Edits to a minibinder against a sterol-binding protein

The target is a sterol-binding protein from the Bacteroidota/Chlorobiota group; the sequence shown may be one domain of it.

Target sequence: MAIETLHDLFEAYQKNFVPERAEGIDATFQLHLSGEGGGDFVLRVRDGHLTIEEGVAENPTTTLRASARDWIDLSLGRANPMTLMMTGRLKVSGSIPMATKFQSMFRTG

Starting binder sequence: MEELKRLLEEAKKIKDPKEKEKQFIKMAMVIFEMIQKYRKNPKKYSEKEKEEMKYLDDEHHRLYREFLKSQ

Computed backbone of the complex, before any changes:
Amino acid sequence: MAIETLHDLFEAYQKNFVPERAEGIDATFQLHLSGEGGGDFVLRVRDGHLTIEEGVAENPTTTLRASARDWIDLSLGRANPMTLMMTGRLKVSGSIPMATKFQSMFRTG
Amino acid sequence: MEELKRLLEEAKKIKDPKEKEKQFIKMAMVIFEMIQKYRKNPKKYSEKEKEEMKYLDDEHHRLYREFLKSQ
């Protein structure tokens, strides 16, 4: 499947989500994705399930800000997260431990 | 940068999976702090230093993914 849009990407997130890595986790991730095809999305991890919906959470555990294009490239391994953060193209606030665990909740390859 | 290098070497020696994952999470926090310091004064950092920061982050990510795969 070719990943070209956020819709494609979020569909892949759901397919690749690993419930065992999210055991005991109750976390809300706010994505603010700018630019063409972007939007505001709430990714909630609870009871070993991932839900994704458009919107703004009241009290997210972690907030991530990037362009939609950069977010897709990052998720596909086409961009380096350190480089994006050093240049201000990726901003992370809230819980850094939870942001790190979020990455671990998805299958790679 | 020296702290992160030490934490990387320590992580390789940790056998308890729970403690090893805690070490990788600690390293992620150190990396984040390092990035915040860089952004406050980017001109203070050489191209070599920036490349070393990227290398250490890549190594952290690689080792963490290898650890997760082994679980």

Every structure and every effect on binding described here is a computed prediction, and none has been tested by experiment.

The starting design is the first incumbent, meaning the best design so far. Its E21, near the start of helix 2, forms salt bridges with the target's R21 and K101, and its L68, late in helix 3, packs against the target's S104. What happens when one variant carries both E21->V and L68->F?

The pair is predicted to be severely damaging, so the incumbent stays. The variant's modelled pose is too uncertain to read new contacts from. One likely factor is that valine has no charge to offer the target's two basic residues, but the edits came together and the blame can't be divided.

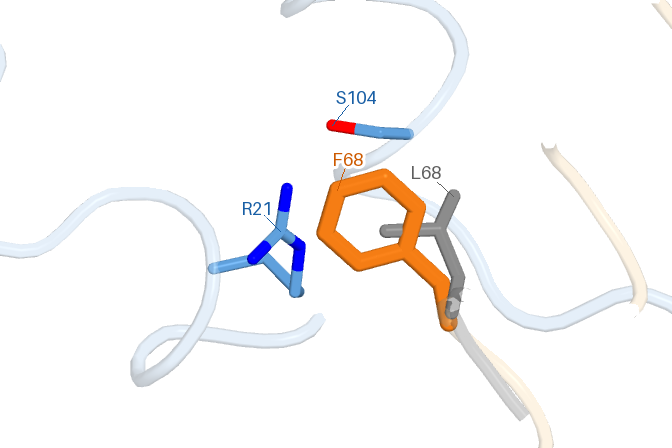
L68->F on the binder, with the variant laid onto the earlier design's pose: old side chain gray, new one orange, and the target's R21 and S104 blue. These views use one predicted model apiece and draw its polar contacts as dashes; the description keeps to bonds found in a majority of the models.

Binder D57, in helix 3, rests against the target's M82, while R65, further along the same helix, only comes near T108. How does the incumbent respond to D57->E together with R65->D?

This variant is expected to reduce affinity greatly, and it is set aside. Again the model settles on no dependable pose, so the contacts can't explain the result. The second edit reverses a charge, which may matter more than lengthening an acid, though that is only a guess.

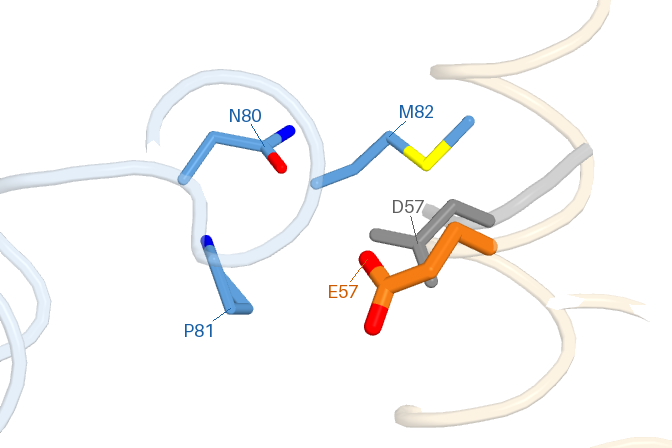
D57->E on the binder, with the target's N80, P81 and M82.

In helix 2, binder M29 packs against the target's P97. Does it matter if this oily side chain becomes an acid, M29->E?

Hardly: the edit is predicted to be tolerated, with affinity about level, and the incumbent is kept without it. E29 still lies against P97 and also reaches I96. The carbon chain of glutamate can probably supply enough contact here to stand in for methionine.

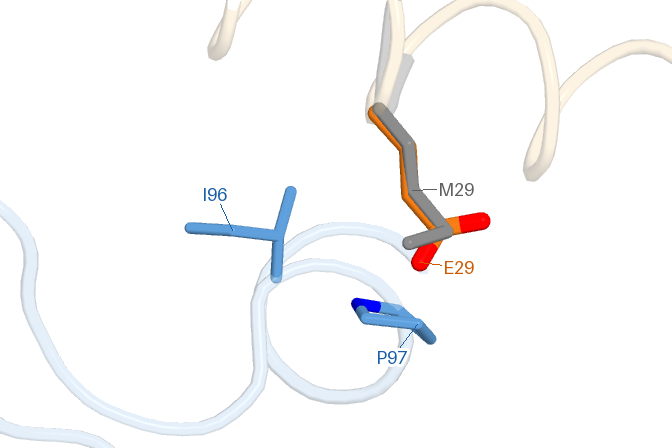
M29->E on the binder, with the target's I96 and P97.

Now M29->E returns in company with Y64->W. In the incumbent, M29 touches the target's P97, and Y64, in helix 3, packs on T100. What does the pair do?

It is predicted to be advantageous, and both edits are carried forward. W64 covers the target's T100 and S104 and hydrogen-bonds to Q103, while E29 touches I96 and P97. Elsewhere, binder E21 gains a hydrogen bond to S104, although K50 and M53 let go of M86. Since M29->E alone changed little, the gain points to tryptophan, probably through its larger aromatic surface and added hydrogen bond, unless the two edits help each other.

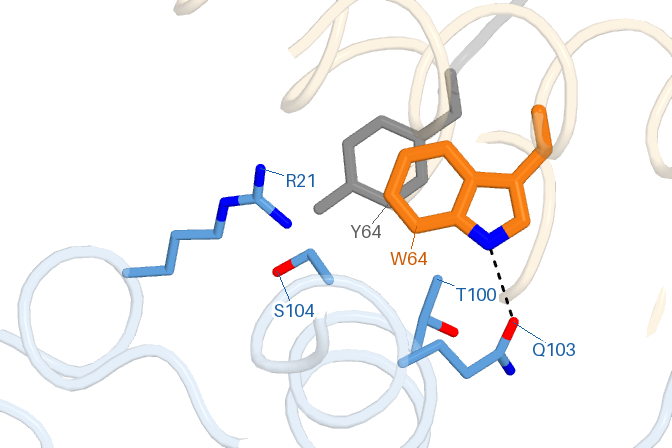
Y64->W on the binder, with the target's R21, T100, Q103 and S104.

The incumbent now has E29, against the target's I96 and P97, and R39, at the end of helix 2, whose side chain packs on M86 and hydrogen-bonds to that residue's backbone. What follows from E29->D plus R39->Y?

A large loss of affinity is expected, and neither edit is kept. No trustworthy pose emerges, so the new contacts are unknown. Aspartate is shorter than glutamate and tyrosine lacks arginine's charge, but nothing here shows which change matters.

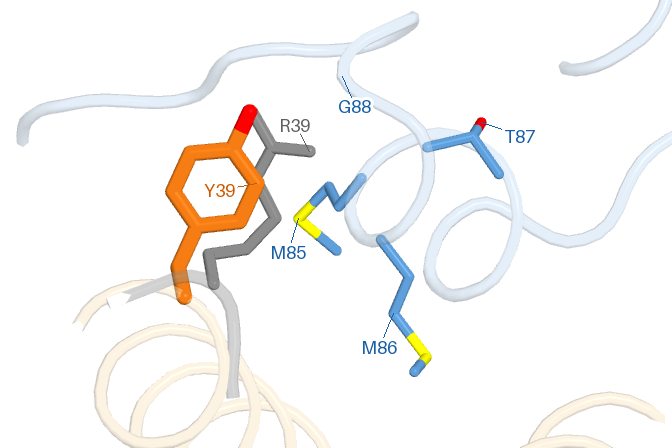
R39->Y on the binder, with the target's M85, M86, T87 and G88.

A28, in helix 2, is a small residue packed on the target's T100. D58, in helix 3, hydrogen-bonds to N80. Can the incumbent take A28->V and D58->N at once?

The variant is predicted to be strongly damaging, and the incumbent stands. Yet V28 touches both M82 and T100, and N58 keeps its bond to N80; the only listed loss is binder L68's contact with Q103. The contacts therefore don't account for the size of the drop. Valine's extra bulk in a tight spot is one possible cause.

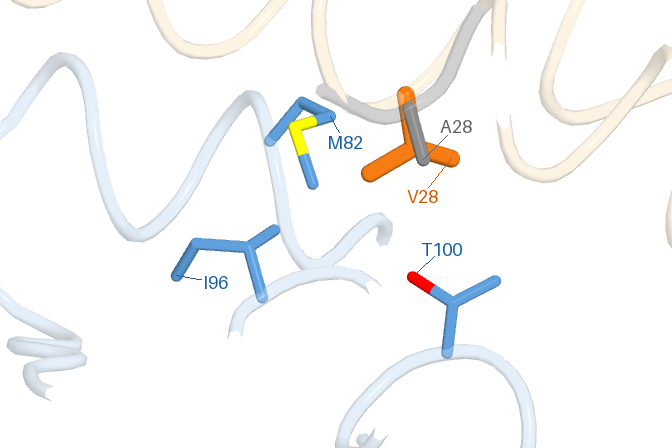
A28->V on the binder, with the target's M82, I96 and T100.

Binder F32, in helix 2, lies against the target's M85 and I96, and R65, in helix 3, passes near G77. What if F32->I and R65->Q are made together?

Affinity is expected to fall sharply, so the incumbent remains. I32 still reaches M85 and I96 and adds M82, while Q65 merely approaches Q103. Lost are D58's hydrogen bond to N80 and L68's contact with Q103. Isoleucine has no aromatic ring and is smaller than phenylalanine, which may weaken the packing, but R65->Q could share the cause.

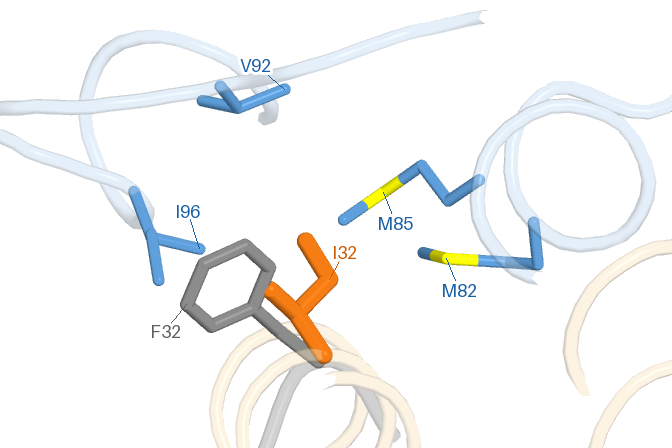
F32->I on the binder, with the target's M82, M85, V92 and I96.

D58 on the binder makes a hydrogen bond to the target's N80. Does D58->E, which keeps the charge and adds length, preserve that?

It doesn't, and the edit is predicted to be damaging; the incumbent keeps its aspartate. E58 stays close to N80 but no longer bonds to it. The longer side chain probably can't place its acid group as well.

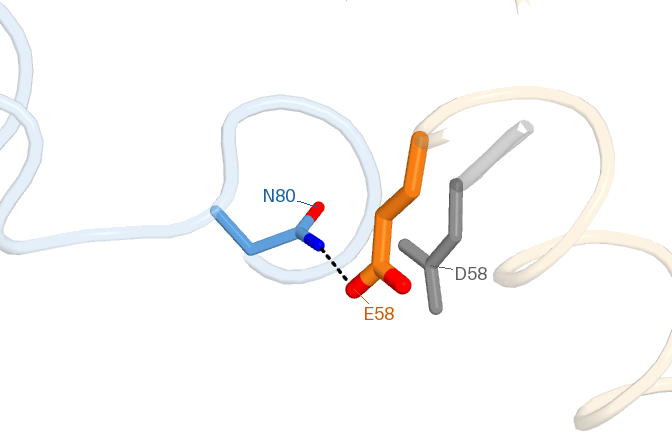
D58->E on the binder, with the target's N80.

L68->F, seen earlier beside another edit, is now made alone. In the incumbent, L68 packs on the target's Q103 and S104. How does phenylalanine fare?

Poorly: a large reduction in affinity is expected, and leucine stays. F68 holds on to S104 only. Binder K50 and M53 gain M86, but E21 loses its hydrogen bond to S104, I25 its contact with T100, and I31 its contact with M82. The bulkier ring probably fits badly and disturbs its surroundings.

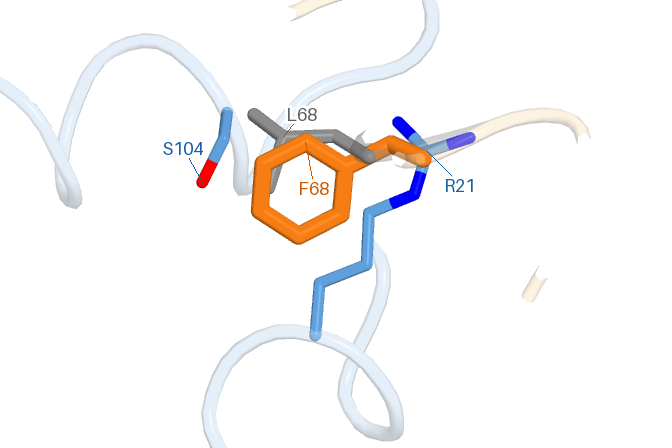
L68->F on the binder, with the old binder laid onto the new pose and the target's R21 and S104 drawn.

Binder I31, in helix 2, packs on the target's M82, and Q71, in the loop at the chain's end, sits near R21. What is the effect of I31->M with Q71->F?

The pair is expected to reduce affinity, and it isn't adopted. M31 keeps M82, F71 now packs on R21, and binder E21 gains a salt bridge with that same arginine. Against this, D58 loses its hydrogen bond to N80. That loss may contribute, but the contacts give no clear explanation.

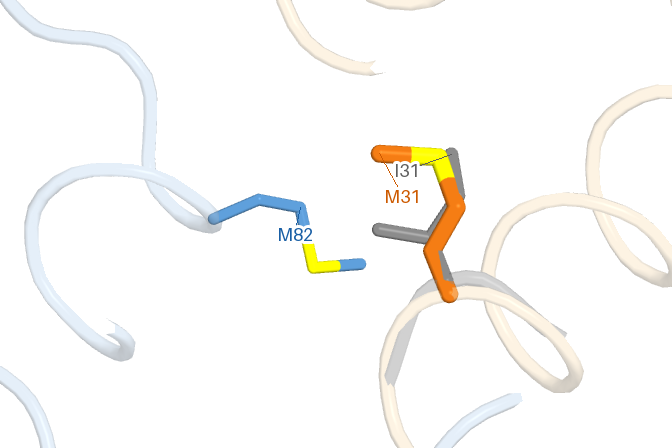
I31->M on the binder, with the target's M82.

E21 in the incumbent packs on the target's K101, forms a salt bridge with it and hydrogen-bonds to S104. What does reversing the charge, E21->R, do?

The edit is predicted to be severely damaging, and the glutamate is retained. The new arginine only comes near S104, and binder L68 loses Q103. A positive side chain facing the target's lysine most likely swaps attraction for repulsion.

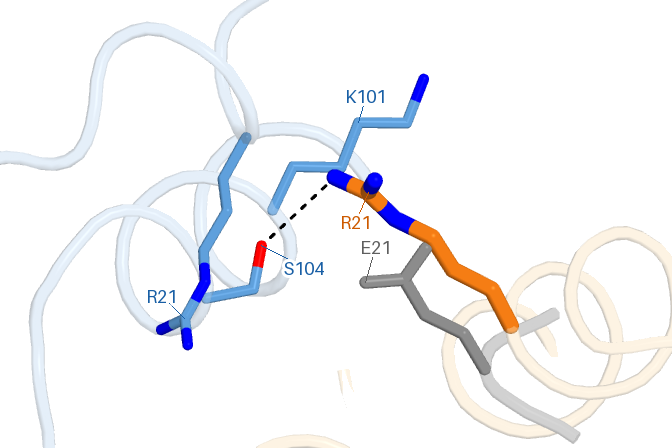
E21->R on the binder, with the target's R21, K101 and S104.

The same glutamate, with its contacts to K101 and S104, can also be traded for a large aromatic residue. Here E21->W is joined by I35->Y, at a helix 2 position that packs on the target's M82, M85 and M86. Does the incumbent gain?

No, a steep fall in affinity is expected, and both edits are dropped. The pose is too unsure to give contacts. Losing the negative charge is a plausible part of the cause, while the share due to I35->Y stays unknown.

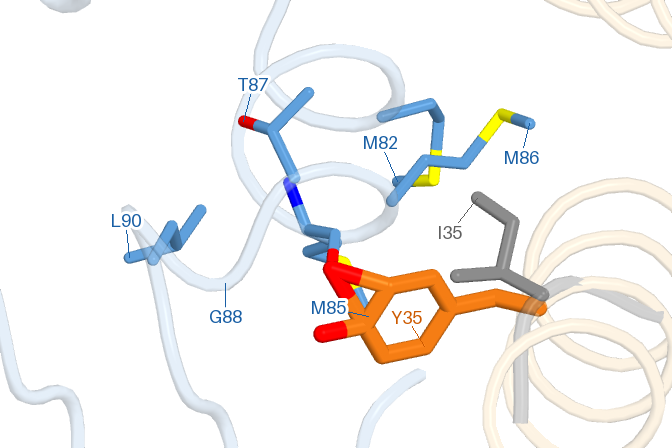
I35->Y on the binder, with the target's M82, M85, M86, T87, G88 and L90.

Binder R39 packs on the target's M86 and bonds through its side chain to that residue's backbone. What happens when R39->I removes both the charge and the bond?

Little changes: the edit is predicted to be tolerated, with no clear gain, and the incumbent keeps arginine. I39 still packs on M86, though L68 loses Q103. Oily contact with the methionine probably makes up for the missing hydrogen bond.

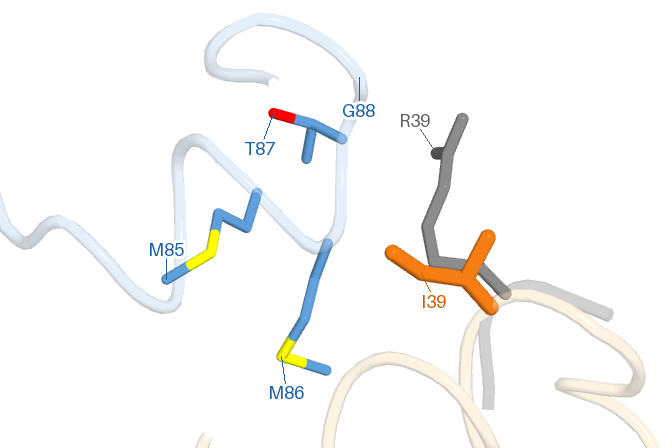
R39->I on the binder, with the target's M85, M86, T87 and G88.

In helix 3, K54 has no steady contact with the target, while D57 hydrogen-bonds to N80 and packs on M82. How does the incumbent fare with K54->L and D57->L?

The pair is predicted to be advantageous, and both leucines are carried forward. L54 packs on M86; L57 packs on M82 and M86, and its backbone hydrogen-bonds to N80. Binder M53 gains M86, while D58 loses its bond to N80. Oily side chains probably suit the target's methionines better than charged ones, though the edits can't be credited separately.

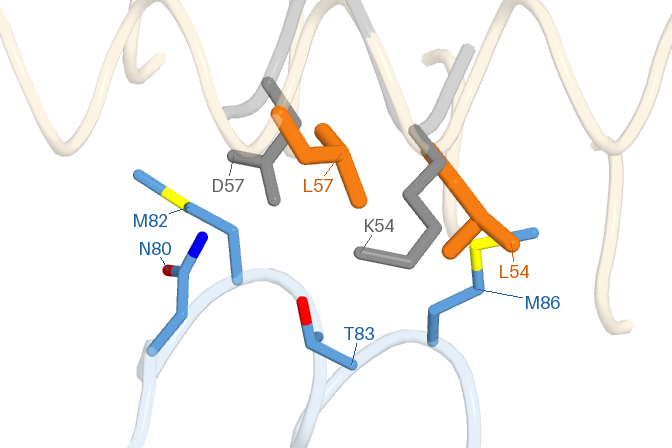
D57->L and K54->L on the binder, with the target's N80, M82, T83 and M86.

L68 packs on the target's S104 in the new incumbent, and its neighbor K69 lies near T108. What do L68->A and K69->R do together?

They are expected to reduce affinity greatly, so neither is kept. A68 and R69 each only approach T108. Binder F32 also loses V92, and W64 its hydrogen bond to Q103. Alanine is probably too small to fill leucine's place; K69->R keeps its charge and seems a less likely cause, but it wasn't tried alone.

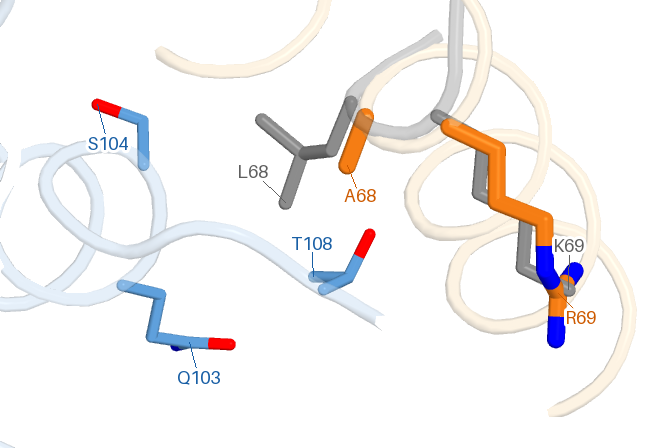
L68->A and K69->R on the binder, with the target's Q103, S104 and T108.

Q23, in helix 2, makes no steady contact with the target. Can Q23->H matter?

It is predicted to be advantageous, and H23 joins the incumbent. The histidine makes no steady contact either. Instead, binder H60 now packs on M82 and the backbone of L68 hydrogen-bonds to T108, while W64 gives up S104. Any benefit must be indirect, and the contacts don't show how it arises.

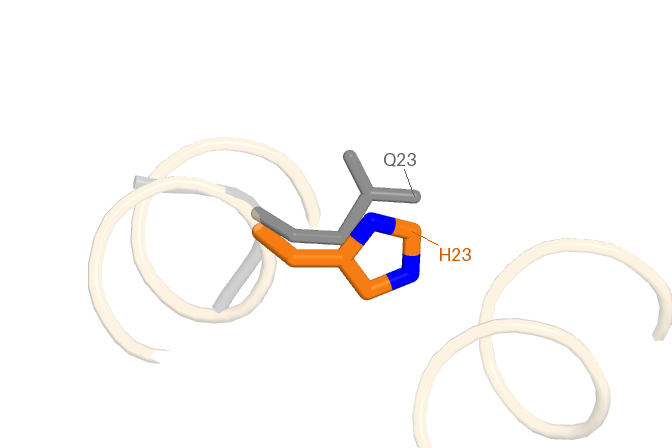
Q23->H on the binder, with no target residue close enough to be drawn.

The last incumbent is the best design overall, carrying Q23->H, M29->E, K54->L, D57->L and Y64->W, and its predicted affinity is far better than the start's.

Final binder sequence: MEELKRLLEEAKKIKDPKEKEKHFIKMAEVIFEMIQKYRKNPKKYSEKEKEEMLYLLDEHHRLWREFLKSQ

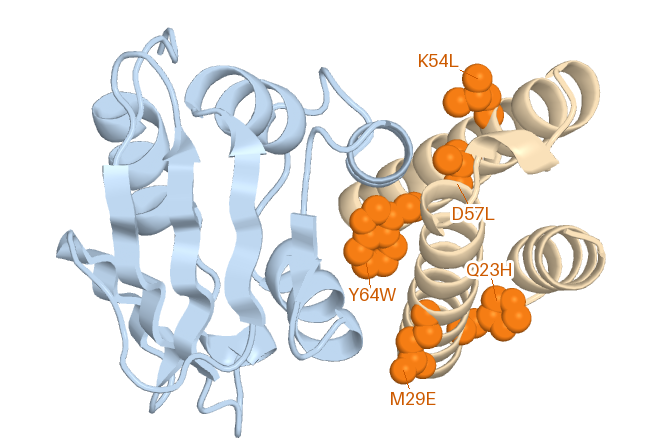
The whole final complex, with the target pale blue, the binder pale orange, and the side chains that differ from the start shown as orange spheres.

What does this target want from a binder? The predictions favor an acid at position 21, facing the target's K101: every variant without it fares much worse, and the charge reversal does so alone. They favor leucine at 68, since phenylalanine alone is damaging and alanine, tested with K69->R, also does badly. Tryptophan at 64 suits the stretch around T100 and Q103.

Around M82, M85 and M86, oily side chains look best. Leucines at 54 and 57 help as a pair, and I35 and F32 are worth keeping, although their replacements were tried only alongside other edits. The same doubt covers small A28. At 58, aspartate is preferred to glutamate. Positions 29 and 39 are more forgiving: methionine and glutamate are about equal at 29, as are arginine and isoleucine at 39, but the variant joining E29->D with R39->Y does badly.

The things to avoid are a positive charge facing K101, a side chain at 68 that is too bulky or probably too small, and the assumption that more contacts always mean tighter predicted binding.